Nanobody variants against Escherichia coli PhnN

The target was PhnN, the ribose 1,5-bisphosphate phosphokinase of Escherichia coli. The site was a largely helical surface with adjoining loops, where hydrophobic side chains lay among charged and polar ones.

Target sequence: MMGKLIWLMGPSGSGKDSLLAELRLREQTQLLVAHRYITRDASAGSENHIALSEQEFFTRAGQNLLALSWHANGLYYGVGVEIDLWLHAGFDVLVNGSRAHLPQARARYQSALLPVCLQVSPEILRQRLENRGRENASEINARLARAARYTPQDCHTLNNDGSLRQSVDTLLTLIHQKEKHHACL

Starting nanobody (VHH, 119 residues): QVQLQESGGGLVQAGGSLRLSCAASGSISSIRAMGWYRQAPGKEREFVAAILRSGSTRYRDSVKGRFTISRDNAKNTVYLQMNSLKPEDTAVYYCAALAKLSGDYYSYWGQGTQVTVSS

Co-folded model of the target and the binder:
């Protein structure tokens, strides 16, 4: 039985990177978090990615070794064809994805794709932004306005207002309920 | 941290058989699945067969009934028995392993072995 490819999306501040880190710590699960190939220094950011030079990235792309690839924010992103091995071995695979590139993922993986949008209520998002202390009130209001315009379509919503463990447990329950009857998985 | 070495490729006439071997070394206790992919010139690498740590197997539909994947745990080797070969099976066959190391999952590839099926 082929596993599901979970395409995890979410706005900035939704806790996506923290959720991914927590999932990687879980033992005994059939859910894997794929490493993305990124043309960014390995120590940069919170994602445990595979750092490539642009030259190596394009070499791999030209050899058909990337199942998915895209360009954003001056960087190149890829997911290796090895995720197909994982899916066919019966593992569910989670990718740190984006809404902009969801159509490419749908075209390749079709019914195996499970799109999930991580969301945080406006009240909790404001509190998290205020507690970080990096933005003034105007900047926080702008980020909240952008988050409010984020409207997921054709995906399952995963609330991340509570603890990371609660969010992980909810996600794993959703994946276990692998029903093809939902219009939005 | 996992090394894979394929062998057993070659030239065979249609209808013939080959057995591919993939020997694993290094952090072999970390391996969760092993399998075979193939890539013909100008095409994407495609899944052929996999065997999980549990012994469960998976096959691409076009090879079911013709190919058999198996494992010898004593030799840390996975085999692909390929019977009733067809010209469309011509490709470089790559061994792959999925391993969990230090809490993260990694994929490893062999260098590939050429299989050529003549009509």
């Amino acid at each position: 039985m082929m596993g599901k490819l979970i395409w995890l999306m979410g706005p900035s501040g939704s806790g996506k990177d923290s959720l991914l880190a927590e999932l990687r710590l879980r033992e005994q699960t059939q859910l894997l978090v794929a490493h993305r190939y990124i043309t960014r220094d390995a120590s940069a950011g919170s994602e445990n990615h595979i750092a490539l030079s642009e030259q190596e990235f394009f070499t791999r792309a030209g050899q058909n070794l990337l199942a998915l690839s895209w360009h954003a924010n001056g960087l190149y992103y890829g997911v290796g064809v090895e995720i197909d091995l994982w899916l066919h071995a019966g593992f569910d695979v989670l990718v740190n994805g984006s809404r902009a590139h969801l159509p490419q993922a749908r075209a390749r993986y079709q019914s195996a794709l499970l799109p999930v949008c991580l969301q945080v209520s406006p009240e909790i998002l404001r509190q998290r932004l205020e507690n970080r202390g990096r933005e003034n009130a105007s900047e926080i209001n702008a980020r909240l306005a952008r988050a409010a315009r984020y409207t997921p379509q054709d995906c399952h919503t995963l609330n991340n207002d509570g603890s990371l463990r609660q969010s992980v447990d909810t996600l794993l329950t959703l994946i276990h309920q692998k029903e093809k009857h939902h219009a939005c998985l | 941290q996992v090394q894979l070495q394929e062998s057993g490729g070659g030239l065979v006439q249609a209808g013939g058989s080959l057995r591919l071997s993939c020997a694993a070394s290094g952090s072999i206790s970390s391996i969760r699945a092993m399998g075979w992919y193939r890539q013909a010139p100008g095409k994407e690498r495609e899944f052929v067969a996999a065997i999980l740590r549990s012994g469960s197997t998976r096959y691409r539909d076009s090879v079911k009934g013709r190919f058999t994947i198996s494992r010898d745990n004593a030799k840390n080797t996975v085999y692909l028995q390929m019977n009733s070969l067809k010209p469309e099976d011509t490709a470089v066959y790559y061994c792959a392993a999925l391993a969990k190391l230090s809490g993260d999952y990694y994929s490893y590839w062999g260098q590939g072995t050429q299989v050529t099926v003549s009509s």

All structures and effects on binding described here were computed predictions, not laboratory measurements. Numbering runs sequentially along each chain and follows no antibody scheme.

In the starting model, the binder's framework lay against target L65, V81, E82, D84, L85 and H88, while CDR2 met target H88 and A89. CDR3 covered target L32, W86 and F91 and reached R24, E27, H35 and N48. Each variant was made from the best design so far, called the parent, and compared with it.

1. D104R/S107V changed two CDR3 residues. Binder D104 had formed a salt bridge with target R24, rested on H35 and hydrogen-bonded to N48, while binder S107 had touched target E82 and hydrogen-bonded to W86. The variant was predicted to bind worse and was dropped. It could not be placed reliably on the target. Reversing a charge beside an arginine and removing a bonding hydroxyl were both plausible causes.

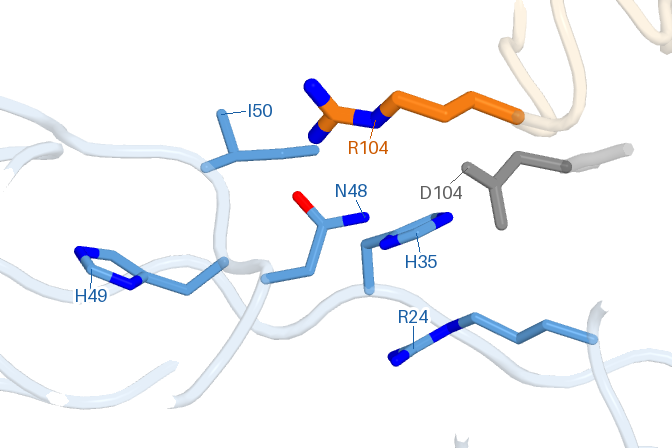
D104R, with the old side chain in gray, the new one in orange and target residues, including R24, H35 and N48, in blue. Dashes in these pictures mark polar contacts in a single prediction; the text follows the consensus of the predictions, so the two can differ.

2. Y106F/S107T removed the hydroxyl from a CDR3 tyrosine that lay on target H35 and added a methyl to the serine beside target E82 and W86. The modelled interface improved greatly, and this became the parent. Binder T107 kept the serine's contacts, including the hydrogen bond, while F106 had no consistent partner in this model. Elsewhere, binder A33, Y37 and R58 gained contacts with target W86, V81 and A89, respectively. A branched threonine may have steadied the loop while preserving the hydroxyl, but neither change could be credited alone.

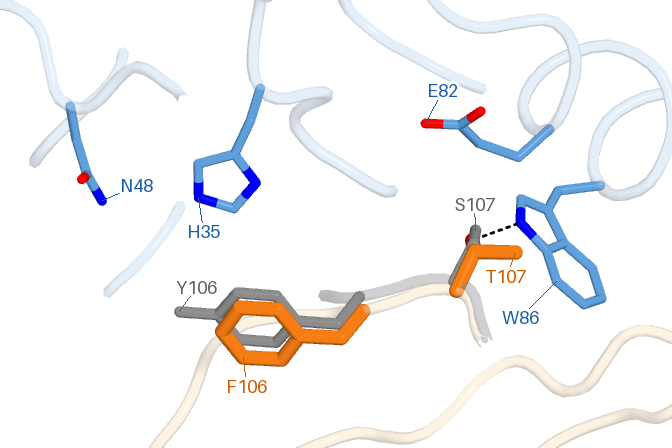
S107T and Y106F with target H35, N48, E82 and W86.

3. M34V/G103S replaced a CDR1 methionine with no regular target contact and a CDR3 glycine that only grazed target R24. The modelled interaction got much weaker, so the parent stayed. Binder S103 lay against target R24 and L25, and V34 remained out of contact. New contacts formed with target M1, N64 and H88, but binder A33, Y37 and A50 lost theirs with target W86, V81 and A89. Those losses may have outweighed the gains.

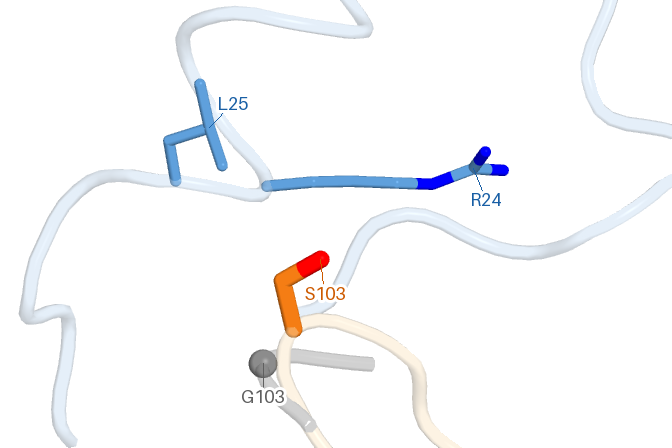
G103S with target R24 and L25.

4. S30G/G103S changed the same glycine near target R24, together with a CDR1 serine that lay outside the interface. This variant was predicted to bind far worse and was discarded. Binder S103 touched target L25, while G30 found no partner. Despite new hydrogen bonds to target H35 and D84, binder D104 lost its salt bridge to target R24, and binder Y37 left target V81. A shift of the CDR3 loop was a possible cause.

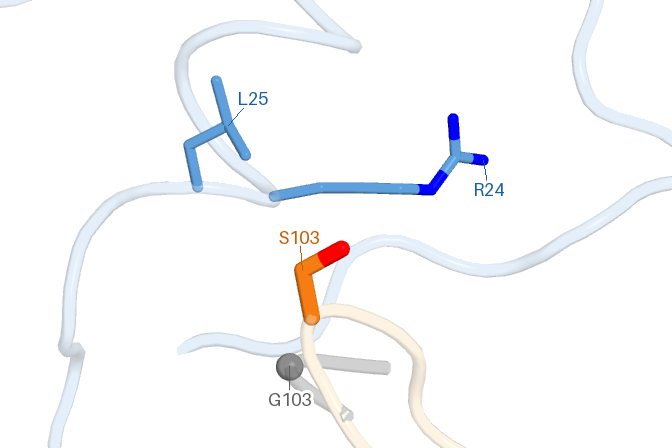
G103S beside target residues R24 and L25.

5. G103Y put a large aromatic residue in place of the glycine that brushed target R24. Predicted binding was about the same, and the parent was retained. Binder Y103 rested on target L25, while contacts elsewhere were both gained and lost. The position apparently had room for a side chain, so simple crowding was an unlikely explanation for the two serine results.

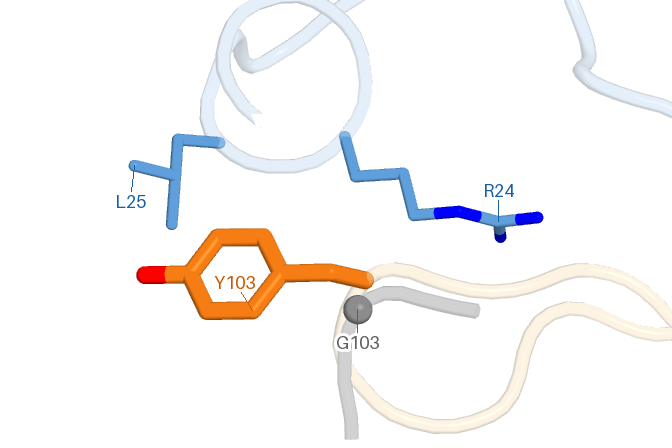
G103Y with target R24 and L25.

6. R58V/Y105F altered a CDR2 arginine lying along target H88 and A89, and a CDR3 tyrosine that touched target L32 and hydrogen-bonded to the backbone of Q28. The modelled interface deteriorated, and neither change was kept. Binder V58 reached only target A89, and binder F105 retained target L32 without the hydrogen bond. Either the shorter reach or the missing hydroxyl could have been responsible.

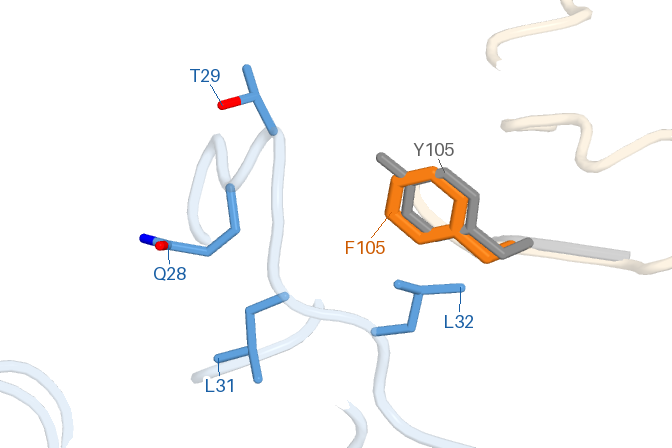
Y105F with target Q28, T29, L31 and L32.

7. D104T/Y105F replaced the aspartate that engaged target R24, H35 and N48, and the tyrosine that met target Q28 and L32. The modelled interaction became far weaker, leaving the parent in place. No dependable binding arrangement emerged. Since binder F105 had still allowed one in variant 6, the loss of the aspartate was the likelier cause: neutral threonine cannot form a salt bridge.

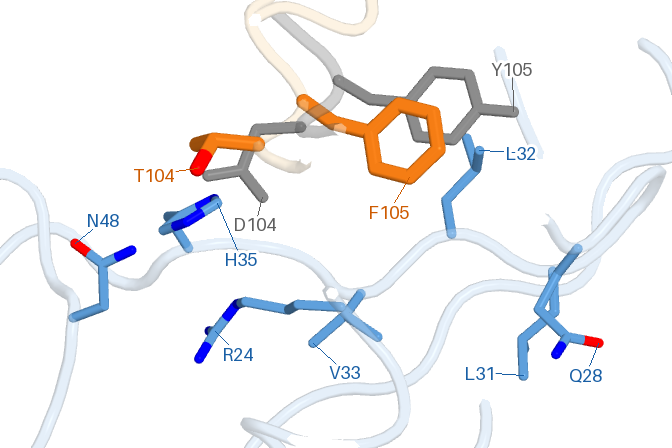
Y105F and D104T with target residues including R24, Q28, L32, H35 and N48.

8. Y105H exchanged the same tyrosine, with its contacts to target L32 and the Q28 backbone, for a smaller ring. The variant was predicted to bind better and became the parent. Binder H105 gave up the hydrogen bond but lay against both target L32 and W86. Binder R32 gained target F91 and binder Y37 bonded to the backbone of target E82, although binder A33, A50 and L52 lost contacts. The compact imidazole probably fitted better beside the target's leucine and tryptophan.

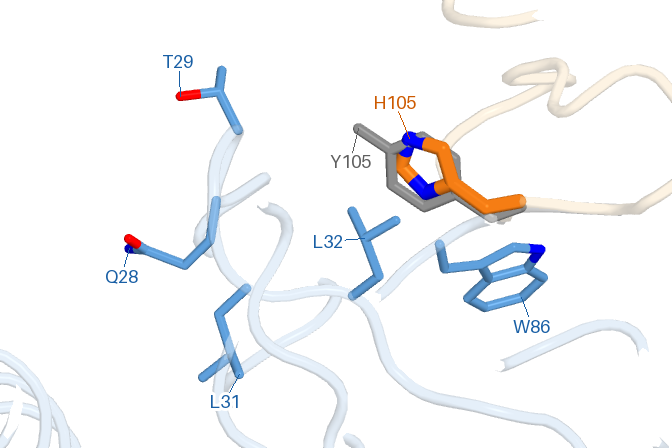
Y105H with target Q28, T29, L31, L32 and W86.

9. A33I/F106D changed a CDR1 alanine in marginal contact with target A89 and the phenylalanine that, in this parent, rested on target H35. The modelled interface was essentially no better or worse, and the parent stood. Binder I33 reached target L85, W86, A89 and F91, whereas binder D106 made no lasting contact. Added hydrophobic packing may have offset the loss of the ring, or both changes may have mattered little.

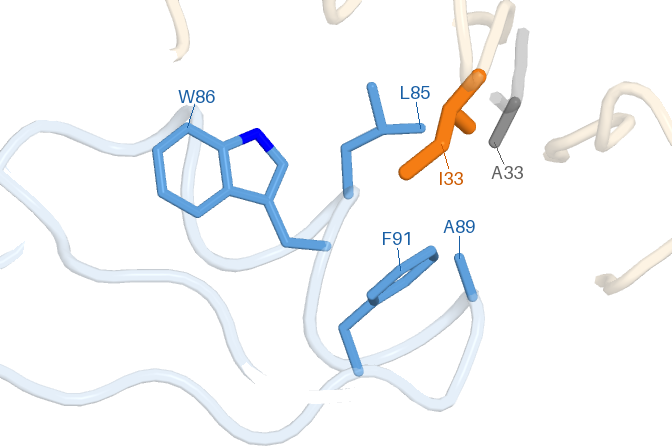
A33I with target L85, W86, A89 and F91.

10. D104K/H105Y put lysine in place of the aspartate held by target R24, H35 and N48, and restored tyrosine where histidine had touched target L32 and W86. Predicted binding was far worse, and the variant was set aside. Its position on the target was uncertain. The sequence differed from variant 2 only by the lysine, which pointed to the lost salt bridge and likely repulsion from target R24.

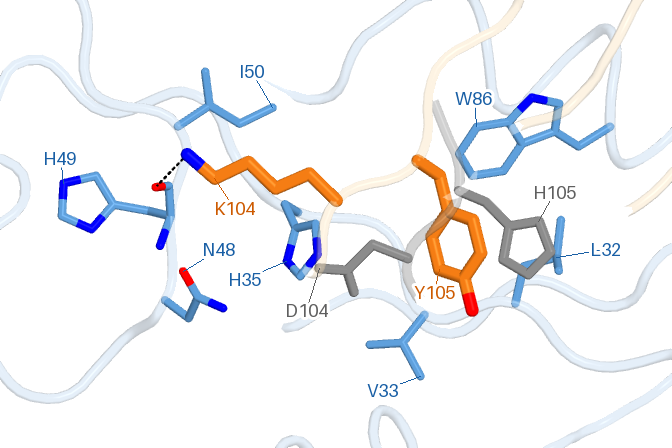
D104K and H105Y with target residues including L32, H35, N48 and W86.

11. R32K/H105R changed a CDR1 arginine that lay on target F91 and bonded to the T29 backbone, along with the histidine against target L32 and W86. The modelled interface deteriorated sharply, and the parent was unchanged. Binder K32 held neither of the arginine's contacts. Binder R105 kept target L32 and formed hydrogen bonds with target E27 and H35, but lost W86. The new polar bonds apparently did not make up for lost packing on the aromatic residues, though the two changes were not separated.

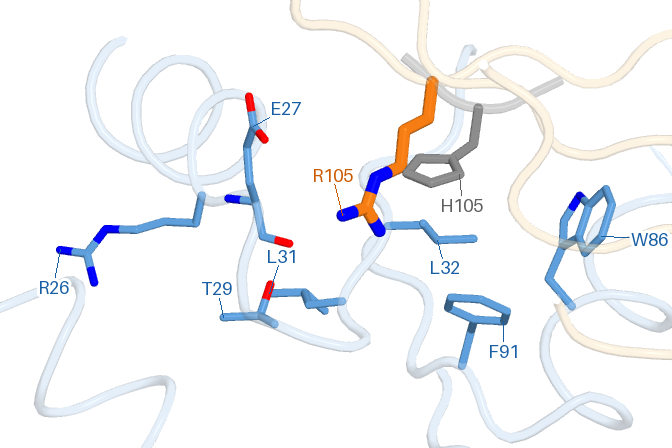
H105R with target residues including E27, T29, L32, W86 and F91.

12. D104R/H105Y again replaced the aspartate paired with target R24 and the histidine on target L32 and W86. The modelled interaction got much weaker, and the variant was dropped. As with lysine, no trustworthy placement was found. Arginine was the only difference from variant 2, reinforcing the inference that a positive charge did not suit binder position 104.

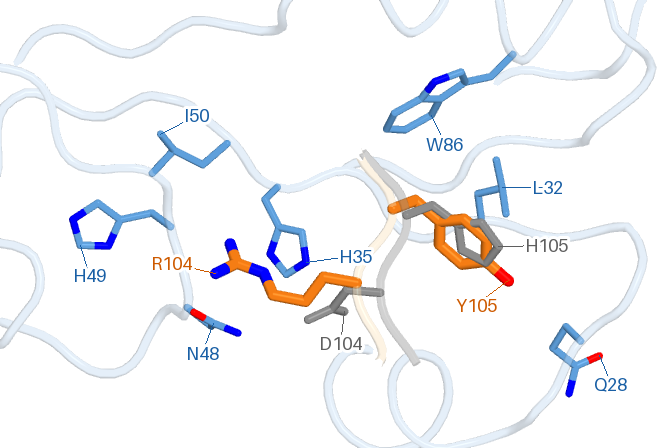
D104R and H105Y with target residues including Q28, L32, H35, N48 and W86.

13. H105Y/F106Y restored two starting tyrosines, replacing the histidine on target L32 and W86 and the phenylalanine on target H35. The variant was predicted to bind worse and was not carried forward. Binder Y105 kept target L32 and regained the Q28 backbone bond but lost W86, while binder Y106 still touched target H35. Binder R32 also let go of target T29 and F91. This undid several gains of variant 8, suggesting that losing the histidine contributed.

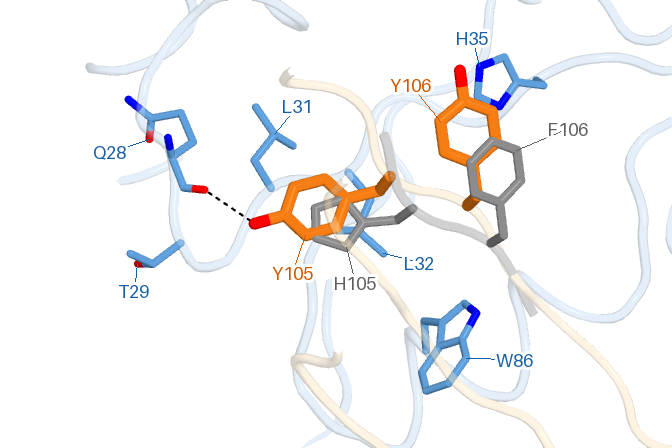
H105Y and F106Y with target residues including Q28, L32, H35 and W86.

14. M34V/G103S repeated the changes of variant 3 on the current parent, where the methionine skimmed target L85 and the glycine had no regular partner. The modelled interface improved slightly, and both changes were kept. Binder V34 still only grazed target L85, binder S103 rested on target R24, and binder D104 gained a hydrogen bond to target H35. A backbone bond between binder R45 and target N64 was lost. The two parents differed only by Y105H, so histidine may have positioned the loop to accommodate a pair of changes that had earlier been costly.

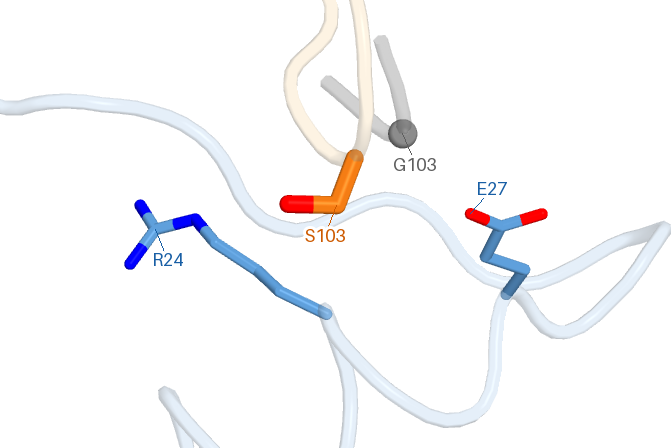
G103S with target R24 and E27.

Variant 14 was the best design overall. It carried M34V/G103S/Y105H/Y106F/S107T and was predicted to bind far better than the start, with a confidently modelled interface.

Final nanobody: QVQLQESGGGLVQAGGSLRLSCAASGSISSIRAVGWYRQAPGKEREFVAAILRSGSTRYRDSVKGRFTISRDNAKNTVYLQMNSLKPEDTAVYYCAALAKLSSDHFTYWGQGTQVTVSS

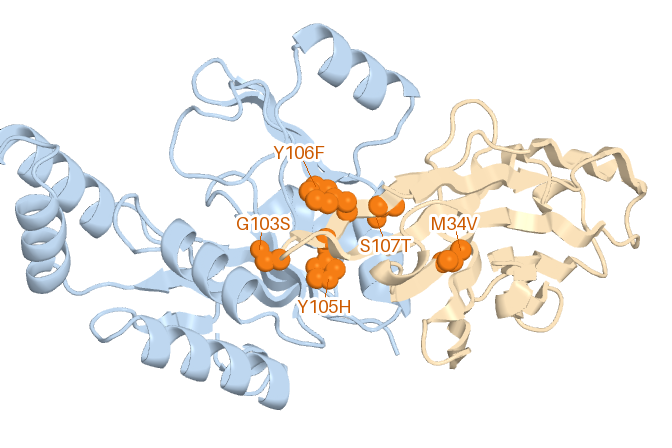
The final complex, with the target in pale blue, the binder in pale orange and side chains that differ from the start as orange spheres.

The predictions favored a CDR3 that matched both the polar and hydrophobic parts of the site. That meant aspartate at binder 104 against target R24, H35 and N48, and histidine at binder 105 against target L32 and W86. Threonine at binder 107, bonded to target W86, was favored jointly with phenylalanine at binder 106, although a variant with aspartate there held level. The small benefit of binder V34 with S103 appeared only alongside H105.

The best model also kept binder R32 on target T29 and F91, and binder R58 bonded to the backbone of target H88. Other contacts came from positions that were never varied, so their needs remained untested. Binder Y37, F47, L98 and W109 supplied hydrophobic packing around target V81, L85, W86 and F91, while binder E44 and K100 formed salt bridges with target R108 and E27.

The predictions argued most clearly against replacing binder D104, especially with a positive residue. They also disfavored returning to tyrosine at binder 105, and the pairs R32K/H105R and R58V/Y105F. Extra contacts from a larger side chain did not by themselves ensure better predicted binding.